# Nanobody mutants against a BolA family regulator

The target is a BolA family transcriptional regulator from Pseudomonadota.

Target sequence: MGLEAEIRGALESAFSPTELKVENESHRHAGHAGDDGSGESHWRVRMVADAFSPMSRIERHRAVHAALGPAIMGRIHALALDLGAP

Starting nanobody, numbered sequentially along the chain: EVQLVESGGGLVQPGGSLRLSCAASGFTFSSWTMSWVRQAPGKGLEWIGRIDSDGSTDYNPSLKSLVTISRDNSKNTLYLQMNSLRAEDTATYYCARISEYYDGDEPLNDLFVYWGQGTTVTVSS

Predicted starting complex, target first:
């Protein structure tokens, strides 16, 4: 299973988001610092979920990192999160 | 499996020098930014510095004159050279692999996901 599917699955399971966009940005960094040649090193996630409404900005990031877990997080060189509440 | 193994710690006299090593395996070492941190007994973690994949370094200003971070990508090894050691430099020293995190396009602090077990340096007369 590719890393995009793993990220999407974990986030859908944890947050039941109303909007979820998972973008692989690794091609924008090919040959630059942080490129390990995997094609799965740089990710951007846009997510809107009701669960974020009571959370601060930092709490949202921590919740996402926890939902992805160390196995997924350990494969990502860079992760950009755009996290909102409806 | 990502593994980071520190070595080179030990007892050293004040004013002495010591080079620590970190052997990396289980990932493409040359592609990752690496860092050294330390923890003195009874204290929190203190950042020493980082070295990116192209060799550029950034140091804790309070330690900059005492430390040099380098890497040998052909040996998958990270180094920390320490000079003019003092009793306050007694700590367990860890190497870490860094990932970058952003809120939208705004950078956040690095998060250390993988750490070594540490090597202990004792500075005592």
């Amino acid at each position: 299973m590719g890393l995009e599917a793993e990220i999407r699955g974990a986030l859908e399971s944890a947050f039941s988001p109303t909007e979820l966009k998972v973008e692989n940005e690794s091609h924008r960094h090919a040959g630059h610092a942080g490129d390990d040649g995997s094609g799965e090193s740089h990710w951007r996630v846009r997510m809107v979920a009701d669960a974020f409404s009571p959370m601060s900005r930092i709490e949202r990031h921590r919740a996402v990192h926890a939902a992805l877990g160390p196995a997924i997080m350990g494969r990502i060189h860079a992760l950009a999160l755009d996290l909102g509440a409806p | 499996e990502v593994q980071l193994v520190e070595s080179g710690g030990g007892l050293v006299q004040p004013g002495g020098s010591l080079r620590l090593s970190c052997a990396a395996s289980g990932f493409t070492f040359s592609s990752w930014t690496m860092s050294w941190v330390r923890q003195a007994p009874g204290k929190g973690l203190e950042w020493i510095g980082r070295i990116d994949s192209d060799g550029s370094t950034d140091y804790n200003p309070s330690l900059k004159s005492l430390v040099t971070i380098s890497r040998d990508n052909s040996k998958n090894t990270l180094y920390l050279q320490m000079n003019s050691l003092r009793a306050e430099d007694t700590a367990t020293y860890y190497c870490a692999r860094i990932s970058e995190y952003y809120d939208g396009d705004e950078p956040l602090n690095d998060l250390f996901v993988y750490w070594g077990q540490g090597t202990t340096v004792t500075v005592s007369s």

All structures and outcomes here are computer predictions, with nothing measured in a lab.

## The CDR3 strand and its flanks

Problem: What does Asp54Ser/Ser99Ile/Glu100Tyr/Tyr101Leu do to the starting nanobody?

Solution: The mutant is more likely to bind, by the model, and becomes the reference. Ile99 gives up serine's hydrogen bond to the backbone of target Ile76 and sits loosely by target Met73 and Ile76, a nonpolar patch that may suit it. Leu101 keeps tyrosine's contact with target His65 but not those with Met73 and Leu79. Tyr100 makes the same contacts as glutamate, position 54 has no lasting contact either way, and binder Tyr114 gains contacts with target Met73 and Gly74. No single change can be credited.

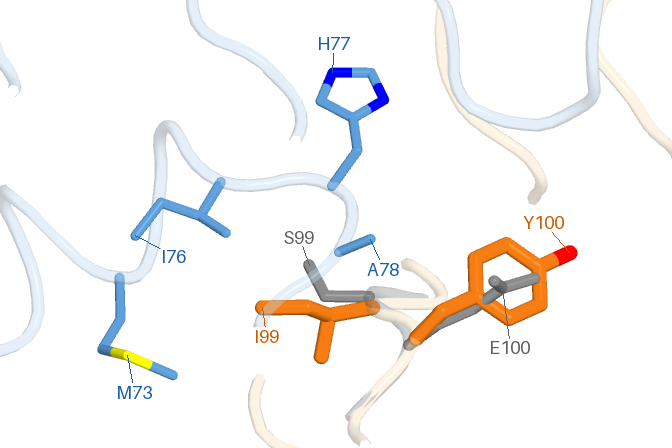
Glu100Tyr and Ser99Ile appear with old side chains gray, new ones orange, and target Met73, Ile76, His77 and Ala78 blue. Dashes in these pictures mark polar contacts in a single prediction; some don't hold up in repeat predictions, and the text doesn't count them.

Problem: How does this reference respond to Tyr100Glu/Val113Leu?

Solution: The pair is predicted to stabilize the complex greatly, and this mutant becomes the reference. The restored Glu100 still pairs its backbone with target His77 and Leu79, and Leu113 rests on target Met73 as valine does. Binder Ser31 gains a backbone hydrogen bond to target His77, while binder Tyr114 loses its hydrogen bonds and packing. The longer leucine may fit Met73 better, but the contacts do not explain so large a gain.

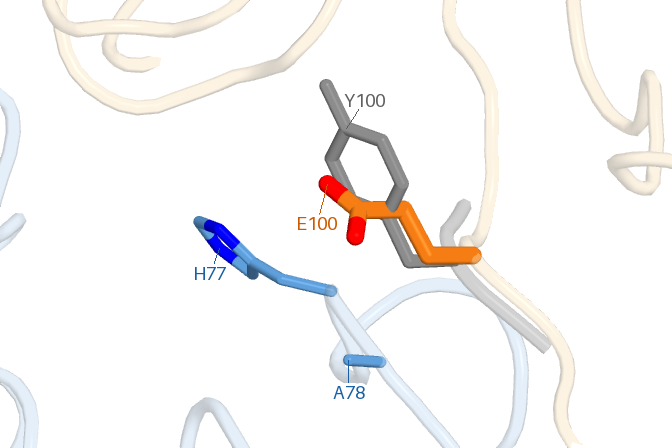
Tyr100Glu is shown beside target His77 and Ala78.

Problem: What follows from Trp32Tyr/Gly104Pro?

Solution: By the model, binding is far less likely, and the nanobody cannot be placed reliably. In the reference, Trp32 lies against target Ile76 and His77, and the Gly104 backbone bonds to target Arg44 and Leu81. Proline is rigid and lacks an amide hydrogen, so it may disrupt that pairing, while tyrosine offers a smaller ring.

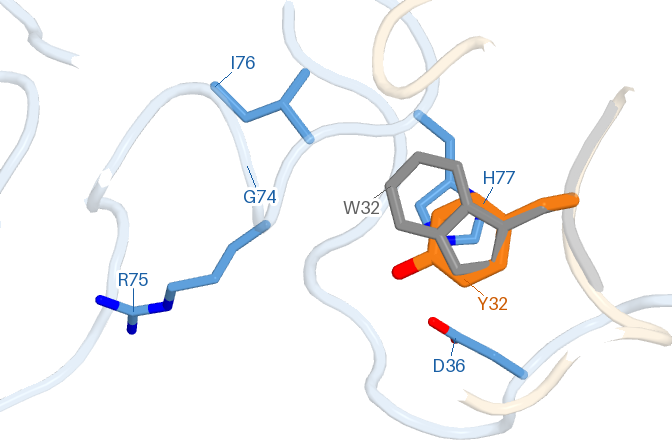
Trp32Tyr is overlaid on the reference pose near target Ile76 and His77.

Problem: What is the effect of Ile99Tyr/Glu100Ser?

Solution: These changes are predicted to destabilize the complex severely, leaving no trustworthy structure. Ile99 in the reference nestles against target Met73 and Ile76, where tyrosine may be too bulky. Serine could keep the backbone bonds of Glu100 but would offer target Ala78 less surface.

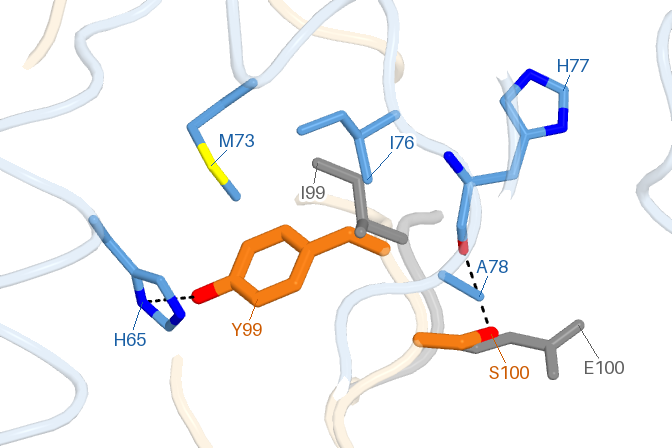
Ile99Tyr and Glu100Ser are drawn with target Met73, Ile76 and Ala78.

Problem: How does Trp32Tyr/Ile99Leu/Leu101Phe/Gly104Asp fare?

Solution: It is much less likely to bind, by the model, and its placement is uncertain. Three changes reshape side chains that fit against target His65, Met73, Ile76 and His77, and the fourth removes a flexible glycine beside target Leu81. Any of them could be responsible.

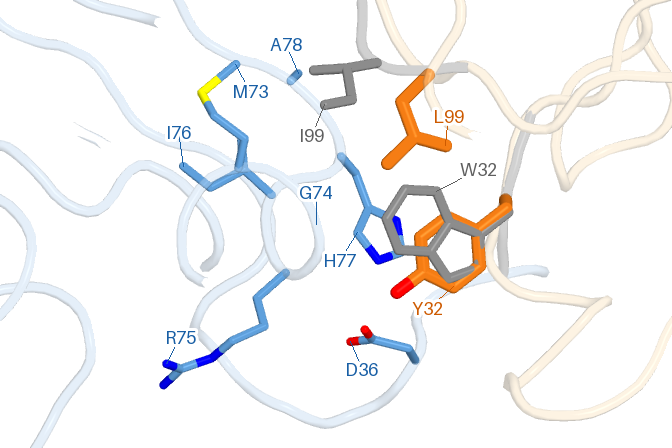
Ile99Leu and Trp32Tyr are overlaid on the reference pose by target Met73, Ile76 and His77.

Problem: What happens with Ile98Phe/Leu101Ala?

Solution: Strong destabilization is predicted, with no dependable arrangement of the two chains. Alanine is probably too short to replace Leu101 against target His65. Ile98 only grazes target His77, so any effect of phenylalanine may come through the loop's shape.

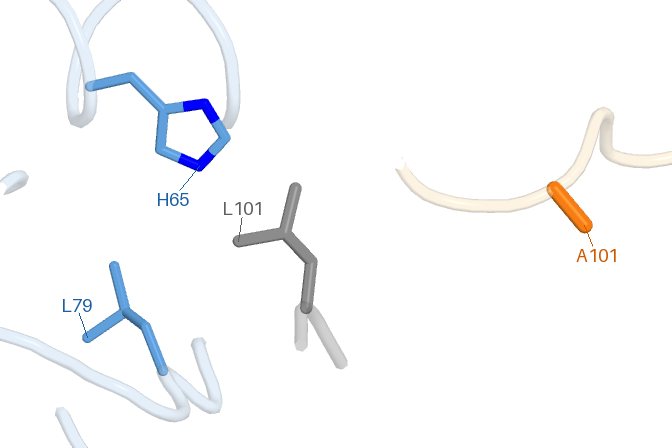
Leu101Ala is set on the reference pose with target His65 and Leu79.

Problem: Where does Ile99Met/Tyr102Lys/Leu111Met/Leu113His lead?

Solution: The model makes this mutant far less likely to bind. Lys102 keeps tyrosine's backbone pairing and its contact with target Ala80, Met99 additionally reaches target Leu79, and Met111 settles against target His65 and Met73. However, His113 only skims target Met73, and binder Leu108 leaves target His61. Those losses of nonpolar packing may outweigh the added contacts.

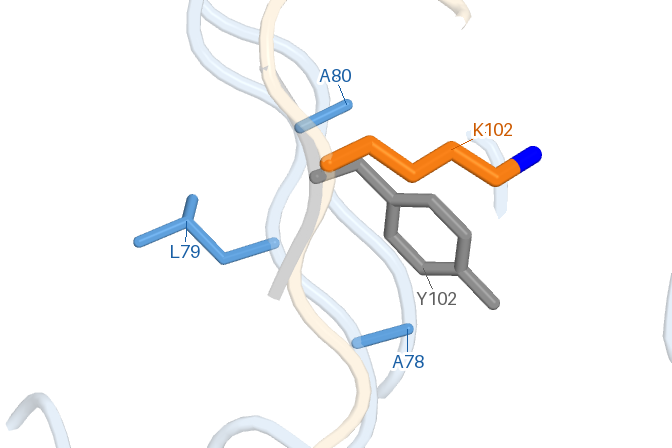
Tyr102Lys is pictured alongside target Ala78, Leu79 and Ala80.

## CDR1 and the charged contacts

Problem: What comes of Ser31Pro/Asp103Ser?

Solution: The pair is predicted to destabilize the complex sharply, and no clear binding mode emerges. Serine cannot replace the salt bridge from Asp103 to target Arg57. Proline may also distort CDR1 where Ser31 meets target Asp36 and His77.

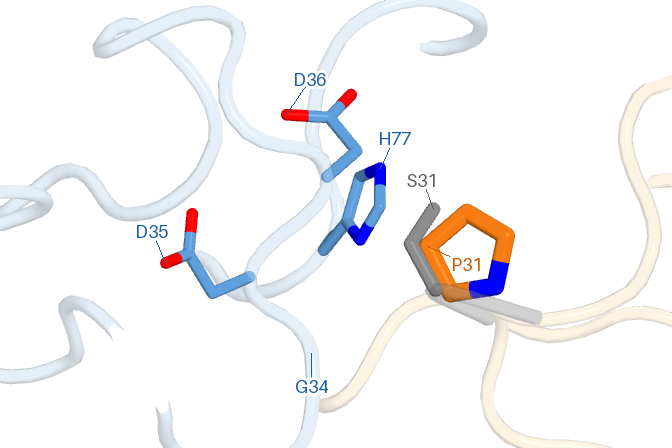
Ser31Pro is shown near target Gly34, Asp35, Asp36 and His77.

Problem: How does Ser31Thr/Trp32Tyr compare with the reference?

Solution: It is less likely to bind, by the model. Thr31 still touches target Asp36 but loses the backbone bond to His77. Tyr32 merely brushes target Gly74, whereas tryptophan covers Ile76 and His77. Binder Ile99 gains contact with target Ala78, apparently too little to offset the looser hold around His77.

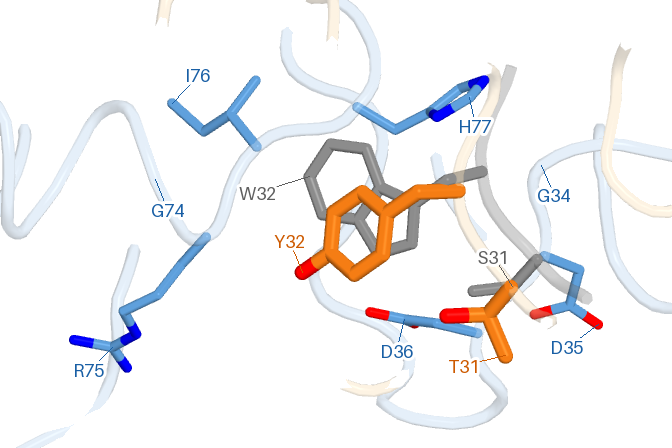
Ser31Thr and Trp32Tyr appear with target Asp36, Gly74, Ile76 and His77.

Problem: What does Ser30Ile/Ser31Gly/Arg97Trp/Asp103Glu do?

Solution: The predicted complex is far less stable, and its geometry is unresolved. Tryptophan is unlikely to reproduce the hydrogen bond from Arg97 to the backbone of target Gly74. Glu103 keeps its charge but may be too long to fit by target Arg57 and His61. Gly31 offers target Asp36 no side chain, while Ser30 has no steady contact to lose.

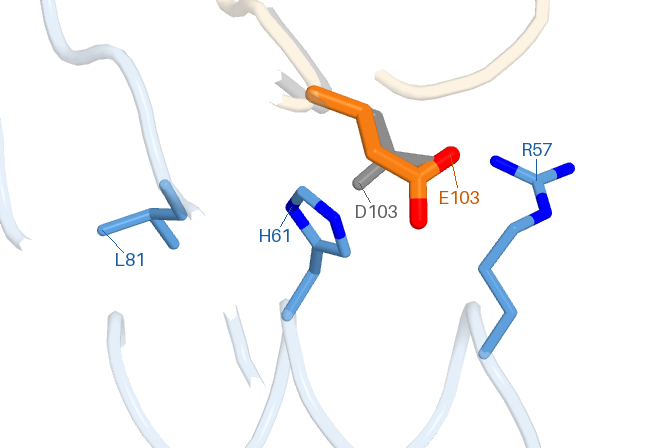
Asp103Glu is drawn among target Arg57, His61 and Leu81.

Problem: What about Trp32Tyr/Glu100Trp/Asp105Tyr/Tyr114Leu?

Solution: Binding becomes much less likely, by the model, which finds no convincing fit. Tyr105 cannot form aspartate's salt bridge with target Arg44, Trp100 adds bulk by target Ala78, and position 32 again loses its larger ring. Tyr114 has little contact in the reference and may matter less.

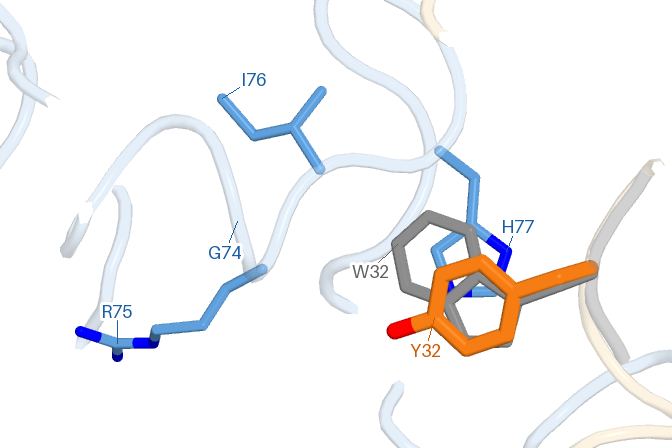
Trp32Tyr is placed on the reference pose beside target Gly74 through His77.

Problem: What results from Leu101Ala/Asp103Ala?

Solution: The two alanines are predicted to destabilize the complex greatly, and its structure is left in doubt. They remove side chains that meet target Arg57, His61 and His65, probably costing both packing and a salt bridge along that helix.

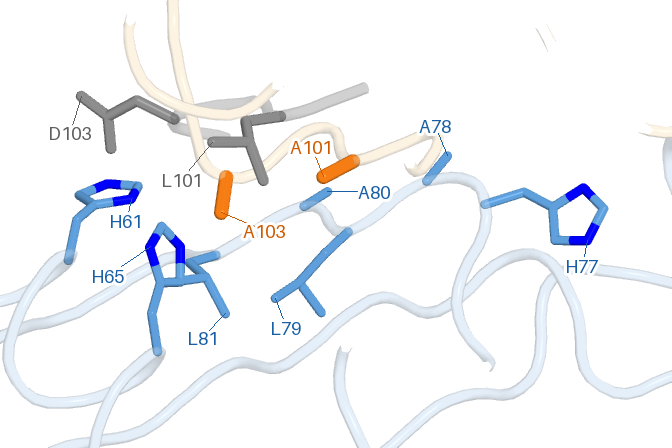
Asp103Ala and Leu101Ala are overlaid on the reference pose near target His61, His65 and Leu79.

## CDR2 and the neighbouring loops

Problem: How does Ser53Tyr/Tyr114Phe affect the complex?

Solution: It is predicted to destabilize it. Ser53 hardly reaches the target loop, whereas Tyr53 hydrogen-bonds to target His32 and lies along His32, Ala33 and Gly34. Position 114 stays in marginal contact with target Gly74. These contacts do not account for the decline.

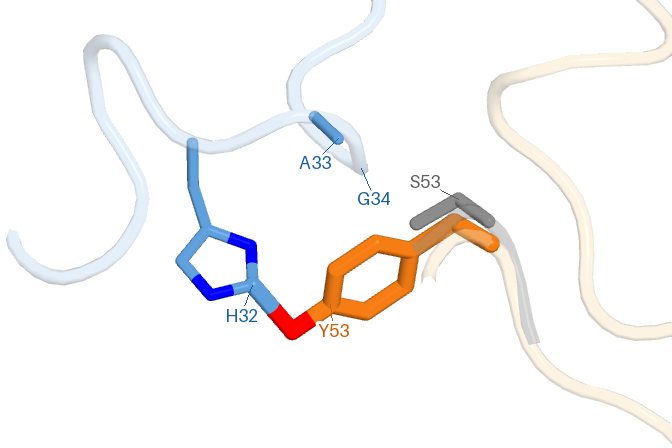
Ser53Tyr is shown with target His32, Ala33 and Gly34.

Problem: What is the outcome of Ser31His/Leu101His?

Solution: By the model, the mutant is far less likely to bind, and it has no reliable orientation. His31 may crowd the spot that serine fills by target Asp36, and His101 puts a polar ring where leucine meets target His65.

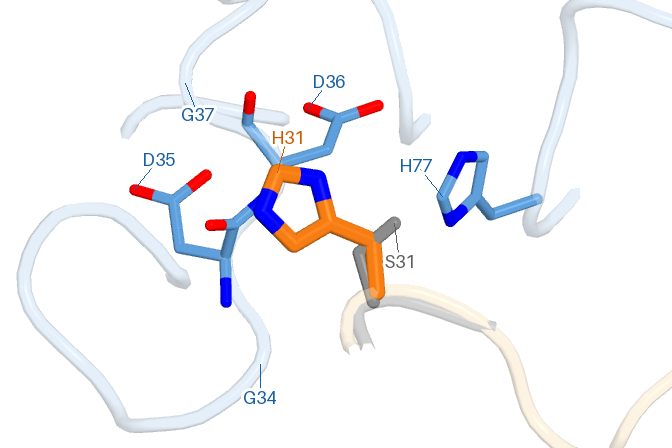
Ser31His is set on the reference pose by target Asp35, Asp36 and His77.

Problem: How does Trp32Ser/Ser53Asn/Glu100Trp/Tyr102Trp perform?

Solution: A large loss of stability is predicted, with no credible docked structure. Ser32 lacks the ring that covers target Ile76 and His77, and two tryptophans may crowd the target strand at Ala78 and Ala80. Ser53 has little contact to lose.

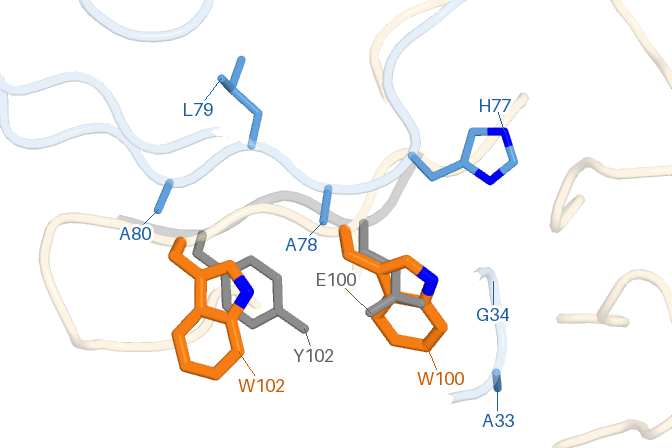
Tyr102Trp and Glu100Trp are pictured along target His77 through Ala80.

Problem: What does Ser31Asp/Arg97Asn/Leu101His/Leu113Phe bring?

Solution: This mutant is much less likely to bind, by the model, and cannot be positioned with confidence. Asp31 may repel target Asp36, and Asn97 may fall short of target Gly74. Rings also replace the leucines that meet target His65 and Met73.

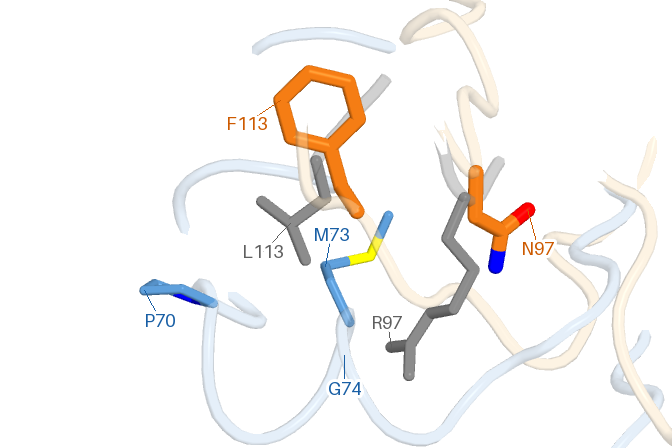
Leu113Phe and Arg97Asn are overlaid on the reference pose with target Pro70, Met73 and Gly74.

## The whole interface

The best design is the second mutant, which differs from the start by Asp54Ser/Ser99Ile/Tyr101Leu/Val113Leu. By the model, it is far more likely to bind than the start, though its interface is predicted with only moderate confidence.

Final sequence: EVQLVESGGGLVQPGGSLRLSCAASGFTFSSWTMSWVRQAPGKGLEWIGRIDSSGSTDYNPSLKSLVTISRDNSKNTLYLQMNSLRAEDTATYYCARIIELYDGDEPLNDLFLYWGQGTTVTVSS

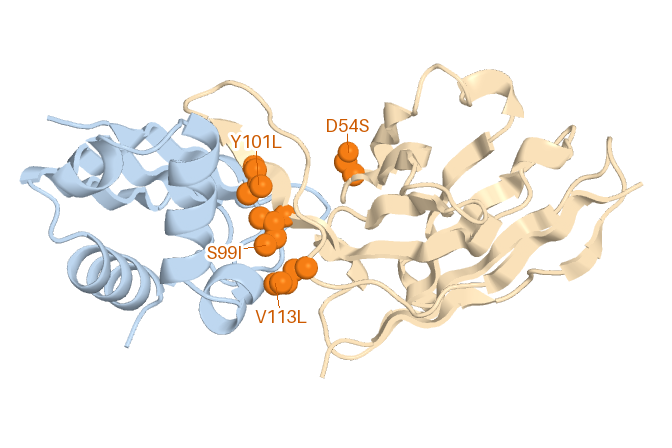
The whole complex shows the target in pale blue, the nanobody in pale orange, and side chains that differ from the start as orange spheres.

The predictions favor a CDR3 whose backbone at Glu100, Tyr102 and Gly104 pairs with target His77, Leu79 and Leu81. Around it they favor aliphatic side chains: Ile99 and Leu113 on target Met73, Leu101 on target His65, and Leu108 on target His61. Acidic Asp103 and Asp105 meet target Arg57 and Arg44, and the long Arg97 reaches the backbone of target Gly74. In CDR1, a small Ser31 and a broad Trp32 hold target His77.

Because every mutant combines changes, each preference is an inference. The predictions argue against prolines at the backbone contacts, rings in place of the aliphatic residues, shrinking Trp32 or Leu101, and giving up either salt bridge.